A tryptophan, the only one in the chain, sits on a strand of the target, a plasmid stabilization protein, beside helices that mix hydrophobic and charged side chains. A nanobody is modelled against this surface. Structures and outcomes are computed rather than measured, each gain or loss in binding reflecting how a structure prediction model rates the variant's interface.

Target: MTYELTWSRQAKRAITHDLPEAVAAACLEFVLGPLRDNPHRVGKALRPPLDGLHSARRGEFRVVYAIDDGRVRIHLIDIRHRRDAYRSR

Starting nanobody: QLQLVESGGGLVQPGGSLRLSCEASGFLVSLNSMAWYRQAPGKQRELVAFITSAGNILYADSVKGRFTISRDNAKNTVYLQMNSLRPEDTAIYYCAKVEETGIGYAKVYWGKGTPVTVSS

This is the structural model for those sequences.
């Protein structure tokens, strides 16, 4: 079963504008493929108090997302470049 | 040898349409992720549309509903149909092949670009 993707504003902007093209392209390959196809296998469930969220990391990027199995949807919350160490939002 | 040759750009009035073509050689578009990017003068290059080998598509919000990416695998060609063009769509449009490296970034191969000007 292939999950439908939805995007937070920040995640969409990261992928289309803010990330370096090489990193954004790799992230798109991941979220449009492996993540959509098997969201429970490709990342890790986060611990309380962030339970209900998942994180997947592929070298140069990290994706935070929520899985809704009932609606067969993934909400992409946050996408960050690994090299970017800033914590402000 | 890997080549990407864009065509179909030009001058068009606001509200008009253009179809860009990207003919690929040295690889199969059906087996690779392909994309269109654009760069306006003085601005960063931005993603317009992305298509995976499996046919999954993402559009930039600024073009969604107006632009359509597609492939013709028999011609080894990727298209960008641009409708309802606006002056802010003026840019050089680049076709790109995306090759995943497995380490969290991709190698991106760029065409030369085709200029699009939307002006009255």

Numbering runs sequentially along each chain, not by an antibody scheme. Each variant is made from and compared with the template, the best design so far.

What happens when G104D puts an acid into the binder's CDR3?

Prediction: A large loss. Gly104 brushes the target from Arg58 to Phe61, and with aspartate the binder cannot be placed reliably. Crowding, perhaps with repulsion from target Glu60, is a plausible cause.

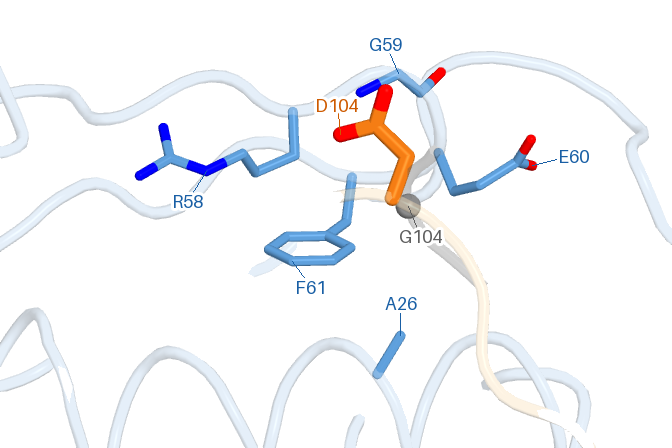
G104D beside target Ala26 and Arg58 to Phe61, with the old residue gray, the new one orange and the target's residues blue. Dashes in these pictures mark polar contacts in a single prediction; the text goes by what most predictions agree on, which may be fewer bonds.

How does L58F, in CDR2, fare?

Prediction: A gain, and this variant becomes the template. Leu58 rests against target Trp7, Lys12 and Leu28, while phenylalanine also reaches Ile15 and Thr16. The ring probably fills this largely hydrophobic patch better, although binder Leu47 parts from target Thr16.

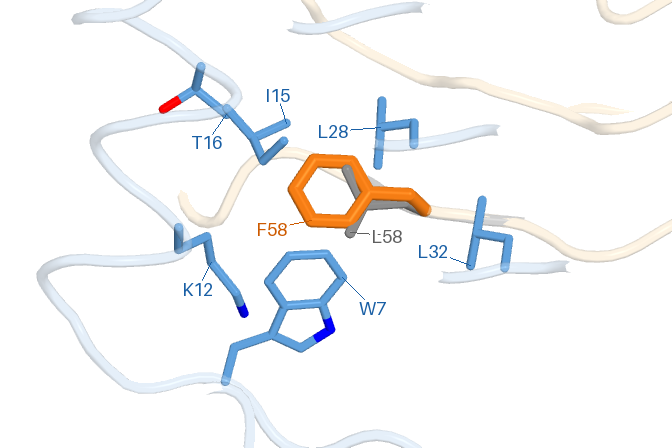
L58F among target Trp7, Lys12, Ile15, Thr16 and Leu28.

What if F58D trades that ring for a carboxylate?

Prediction: The result is a loss. Asp58 gives up target Ile15 and Thr16. It forms a salt bridge with target Lys12, but binder Asp61 loses its own, so hydrophobic contact seems to be spent merely to relocate a charge pair.

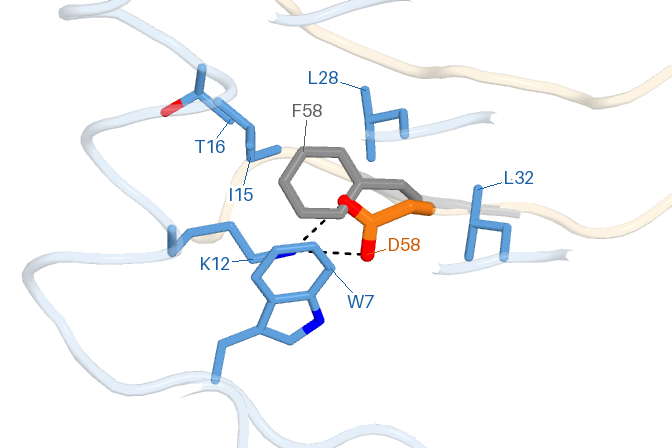
F58D with target Trp7, Lys12, Ile15, Thr16 and Leu28.

And a neutral amide there, F58Q?

Prediction: A large loss follows. Gln58 hydrogen-bonds to target Trp7 and meets Leu28 and Leu32, but leaves Lys12, Ile15 and Thr16. The polar bond apparently cannot replace the ring's broad coverage.

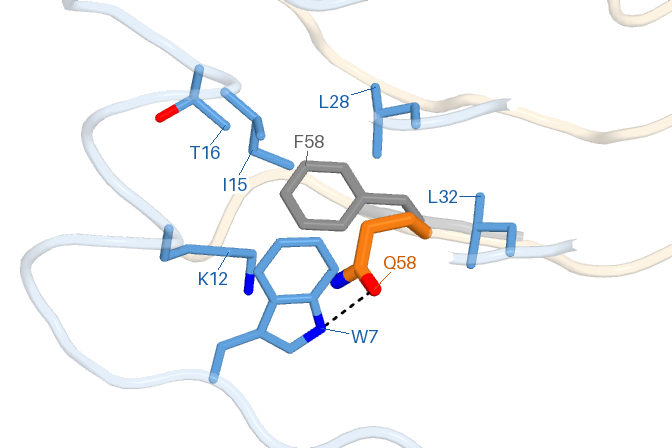
F58Q near target Trp7, Lys12, Leu28 and Leu32.

What does removing a methyl group from CDR2 with T52S do?

Prediction: It brings a loss. Thr52 leans on target Leu32, whereas serine only grazes target Glu29. Binder Phe50 and Glu100 also slip off target Ala25 and Ala26, respectively. The methyl probably helps seat the binder on this helix.

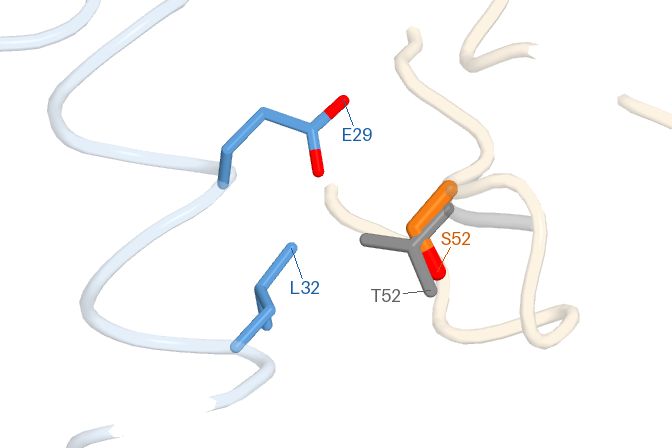
T52S beside target Glu29 and Leu32.

How does a branched hydrophobic side chain, F58I, compare with the ring?

Prediction: The loss is large. Ile58 keeps target Trp7, Lys12 and Leu28 but misses Ile15 and Thr16, and binder Leu47 returns to Thr16. Reach and shape seem to matter beyond hydrophobicity alone.

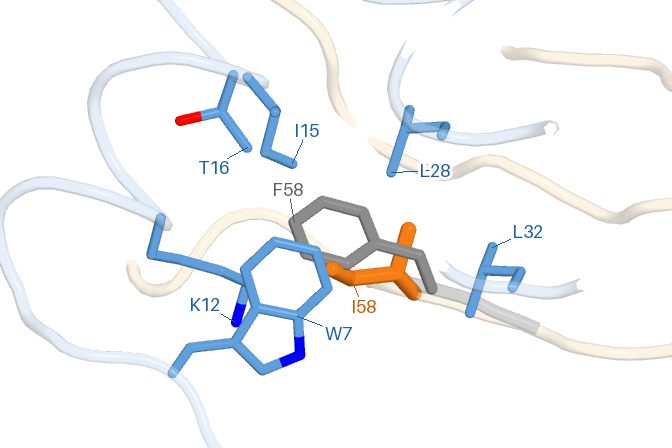
F58I among target Trp7, Lys12, Ile15, Thr16 and Leu28.

What comes of enlarging a CDR3 alanine with A106I?

Prediction: A large loss. Ala106 lies against target Ala25 and Ala26, its backbone hydrogen-bonded to that of target Ala22. The variant has no dependable binding geometry, suggesting that such a close approach leaves no room for isoleucine.

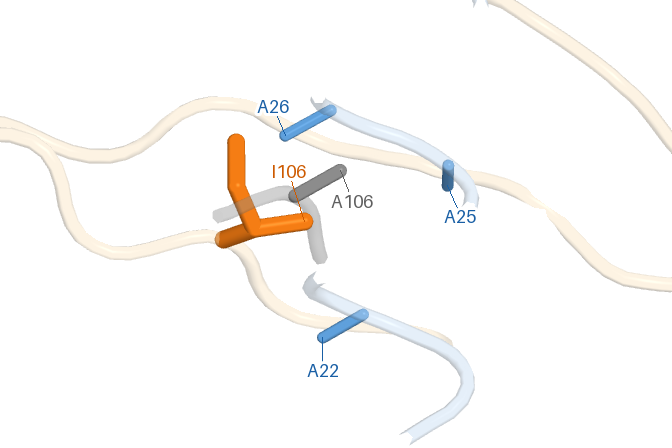
A106I facing target Ala22, Ala25 and Ala26.

What if G104M gives the CDR3 glycine position a long, flexible side chain?

Prediction: This change yields a loss. Met104 reaches target Phe30 and Arg58, but binder Tyr105 leaves target Ala22, and binder Ala106 loses its backbone bond to that residue. The loop appears to shift to make room.

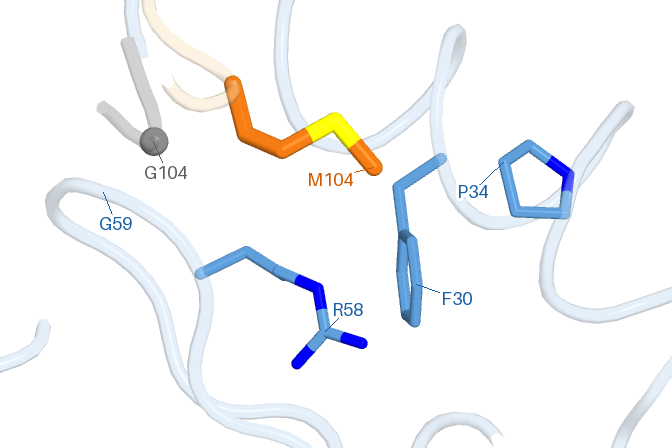
G104M near target Phe30, Arg58 and Gly59, with the old binder laid onto the new pose.

How does S33K, a positive charge in CDR1, turn out?

Prediction: It ends in a large loss. Ser33 hydrogen-bonds to target Glu29. Lysine could in principle pair with that acid, yet no trustworthy complex emerges, perhaps because the space suits a short hydroxyl side chain.

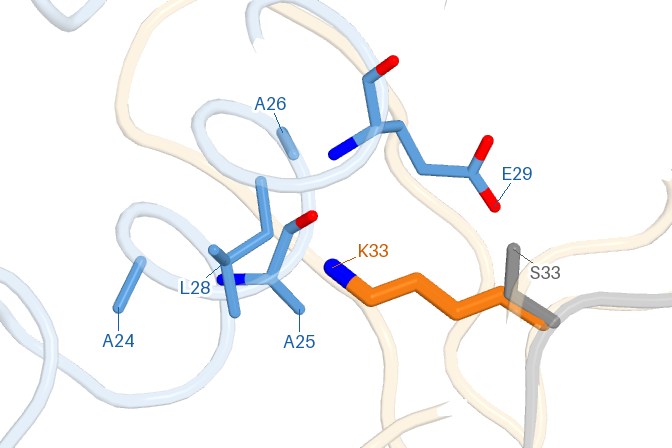
S33K laid onto the earlier design's pose, near target Ala25, Leu28 and Glu29.

What does V108Y, an aromatic ring late in CDR3, do?

Prediction: Essentially no change, so the template keeps valine. Val108 skims target Ala22 and Ala25. Tyrosine presses against both and against target Glu21, whose backbone it hydrogen-bonds. Binder Phe50 and Val98, however, lose target Leu32 and Ala25, respectively, which may cancel the benefit.

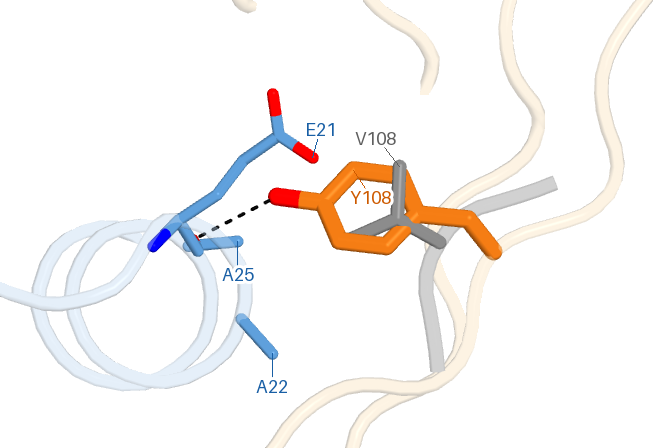
V108Y beside target Glu21, Ala22 and Ala25.

What follows when F50R replaces a CDR2 ring with arginine?

Prediction: A large loss results. Phe50 covers target Ala25, Leu28 and Leu32, and with arginine the binder's placement becomes uncertain. Burying a charge against this nonpolar helix face is probably costly.

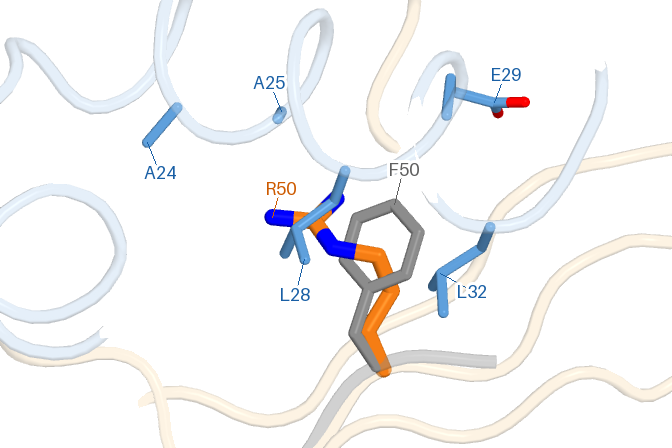
F50R laid onto the earlier design's pose, by target Ala25, Leu28 and Leu32.

What is the effect of N56D, amide to acid in CDR2?

Prediction: A loss. Asn56 touches target Leu32 and hydrogen-bonds to its backbone and to target Arg36. Aspartate makes a salt bridge with Arg36 but lets go of Leu32. Its side chain cannot donate a hydrogen bond, which likely costs more than the charge pair returns.

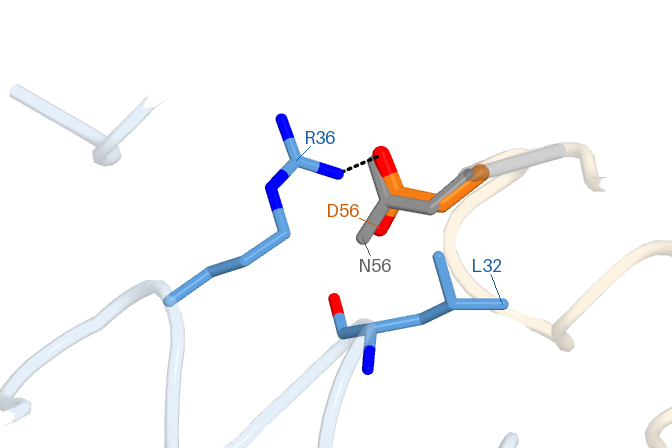
N56D with target Leu32 and Arg36.

How does the smaller, still nonpolar F50I do?

Prediction: It registers a loss. Ile50 retains target Leu28 but no longer spans Ala25 and Leu32. The penalty is milder than arginine's, consistent with suitable chemistry but too little surface.

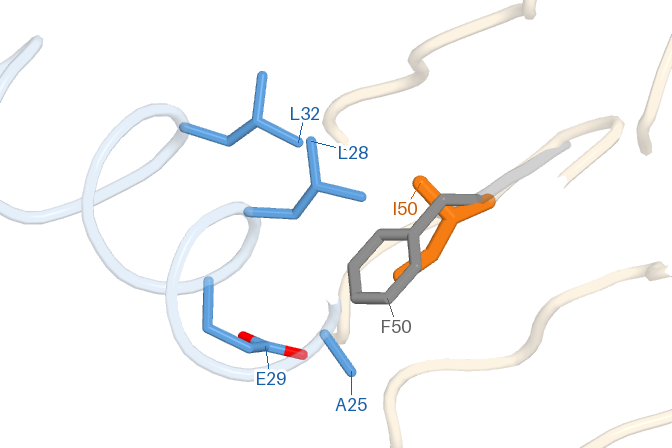
F50I against target Ala25, Leu28 and Leu32.

What if S33N exchanges the CDR1 hydroxyl for an amide?

Prediction: The variant suffers a large loss. Serine's hydrogen bond to target Glu29 is removed, and no reliable arrangement shows what asparagine does instead. Since asparagine is neutral and can also donate, size or geometry may be responsible.

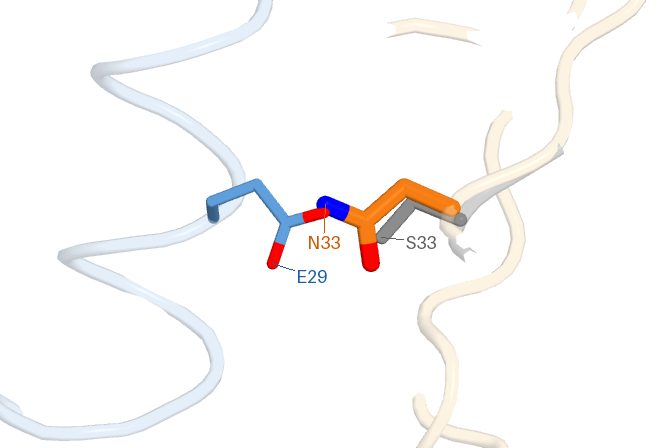
S33N laid onto the earlier design's pose, next to target Glu29.

What does one extra carbon in CDR3, V108I, do?

Prediction: A large gain, making this the new template. Where valine only skims target Ala22 and Ala25, isoleucine settles against target Glu21. It may fill a gap without the disturbance tyrosine causes, though so modest a contact does not fully explain the size of the effect.

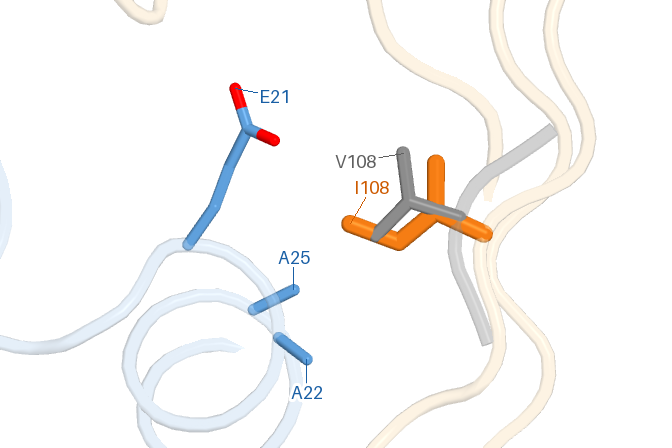
V108I beside target Glu21, Ala22 and Ala25.

What happens when E100R reverses a charge in CDR3?

Prediction: The reversal gives a gain and joins the template. Glu100 lies against target Ala26 and the like-charged Glu29, while arginine forms a salt bridge with Glu29. Turning repulsion into attraction is the likely reason. Elsewhere, binder Gln44 gains a hydrogen bond to the backbone of target His17, and binder Ala106 loses its bond to target Ala22.

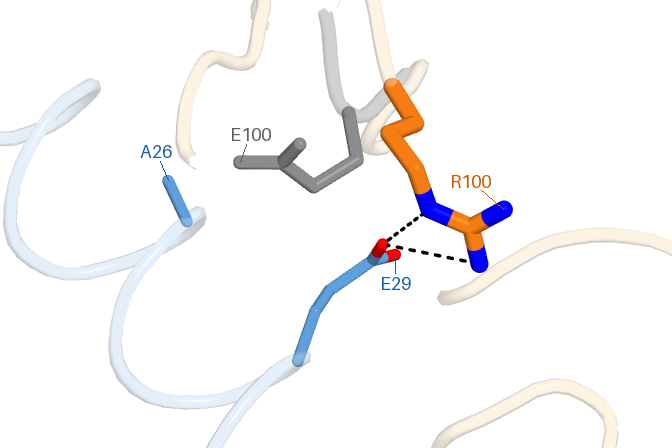
E100R near target Ala26 and Glu29.

How does G104V, a compact branched side chain, fare in this template's CDR3?

Prediction: It produces a loss. Val104 makes firmer contact than glycine with target Arg58 and Gly59, but binder Val98 loses target Glu29. Every replacement tried here falls short, suggesting that the loop needs glycine's small size or backbone freedom.

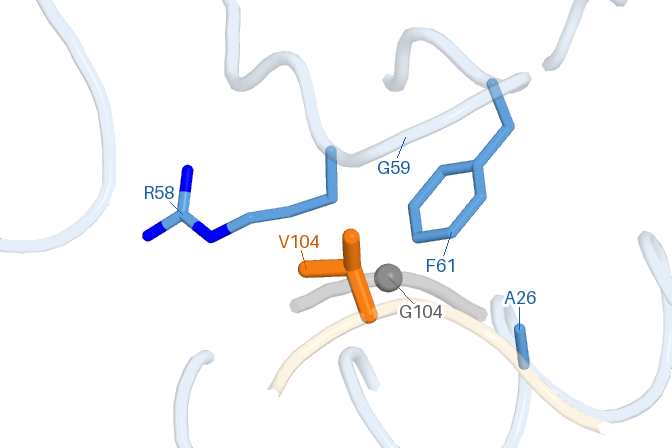
G104V by target Ala26, Arg58, Gly59 and Phe61.

What about arginine in CDR1, S33R?

Prediction: A loss. Arg33 replaces serine's hydrogen bond to target Glu29 with a salt bridge, while binder Phe50 and Val98 lose touch with that glutamate. Its bulk may displace these neighbors. The template differs from that used for lysine and asparagine, so the penalties are not directly comparable.

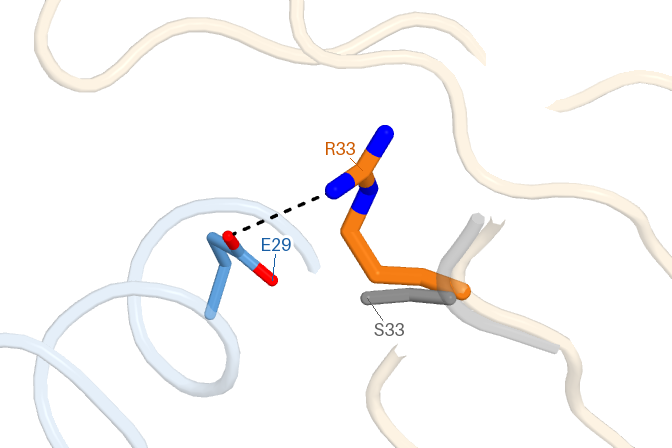
S33R next to target Glu29.

What does a proline in CDR3, V98P, bring?

Prediction: The outcome is a loss. Val98 contacts target Ala25 and Glu29, and proline keeps only Ala25. Contacts also shift at binder Phe50, Tyr105 and Ala106, so proline's constrained backbone may alter how the binder sits.

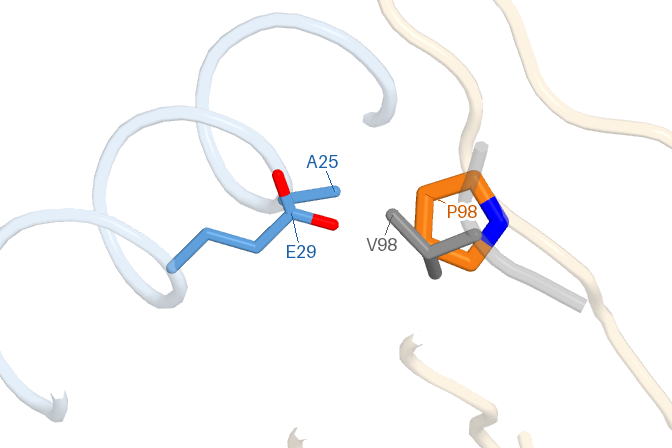
V98P beside target Ala25 and Glu29.

The best design carries L58F, V108I and E100R. It shows a large predicted gain over the start, with a confidently modelled interface.

Final nanobody: QLQLVESGGGLVQPGGSLRLSCEASGFLVSLNSMAWYRQAPGKQRELVAFITSAGNIFYADSVKGRFTISRDNAKNTVYLQMNSLRPEDTAIYYCAKVERTGIGYAKIYWGKGTPVTVSS

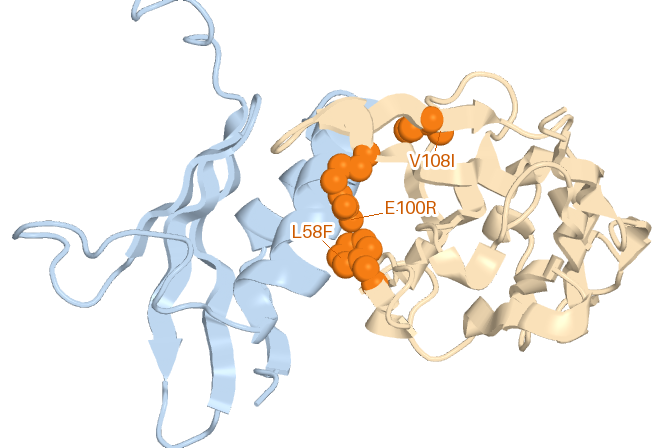
The final complex, with the target pale blue, the binder pale orange and the side chains changed by L58F, V108I and E100R as orange spheres.

Against this target, the predictions favor broad aromatic cover of the hydrophobic surface: binder Phe58 over target Trp7, Ile15 and Leu28, and binder Phe50 over target Ala25, Leu28 and Leu32. Aliphatic or polar substitutes do less well. Nearby, binder Thr52 supplies a methyl group toward target Leu32, and the amide of binder Asn56 links that residue's backbone with target Arg36.

Target Glu29 is best met by a small hydroxyl at binder position 33, valine at 98 and a positive charge at 100. Target Glu21, which pairs with binder Arg45 and touches binder Trp110, is best served by isoleucine at 108. The predictions argue against larger side chains at binder positions 33, 104 and 106, against proline at 98, and against salt bridges bought at the expense of the close fit at 33, 56 or 58.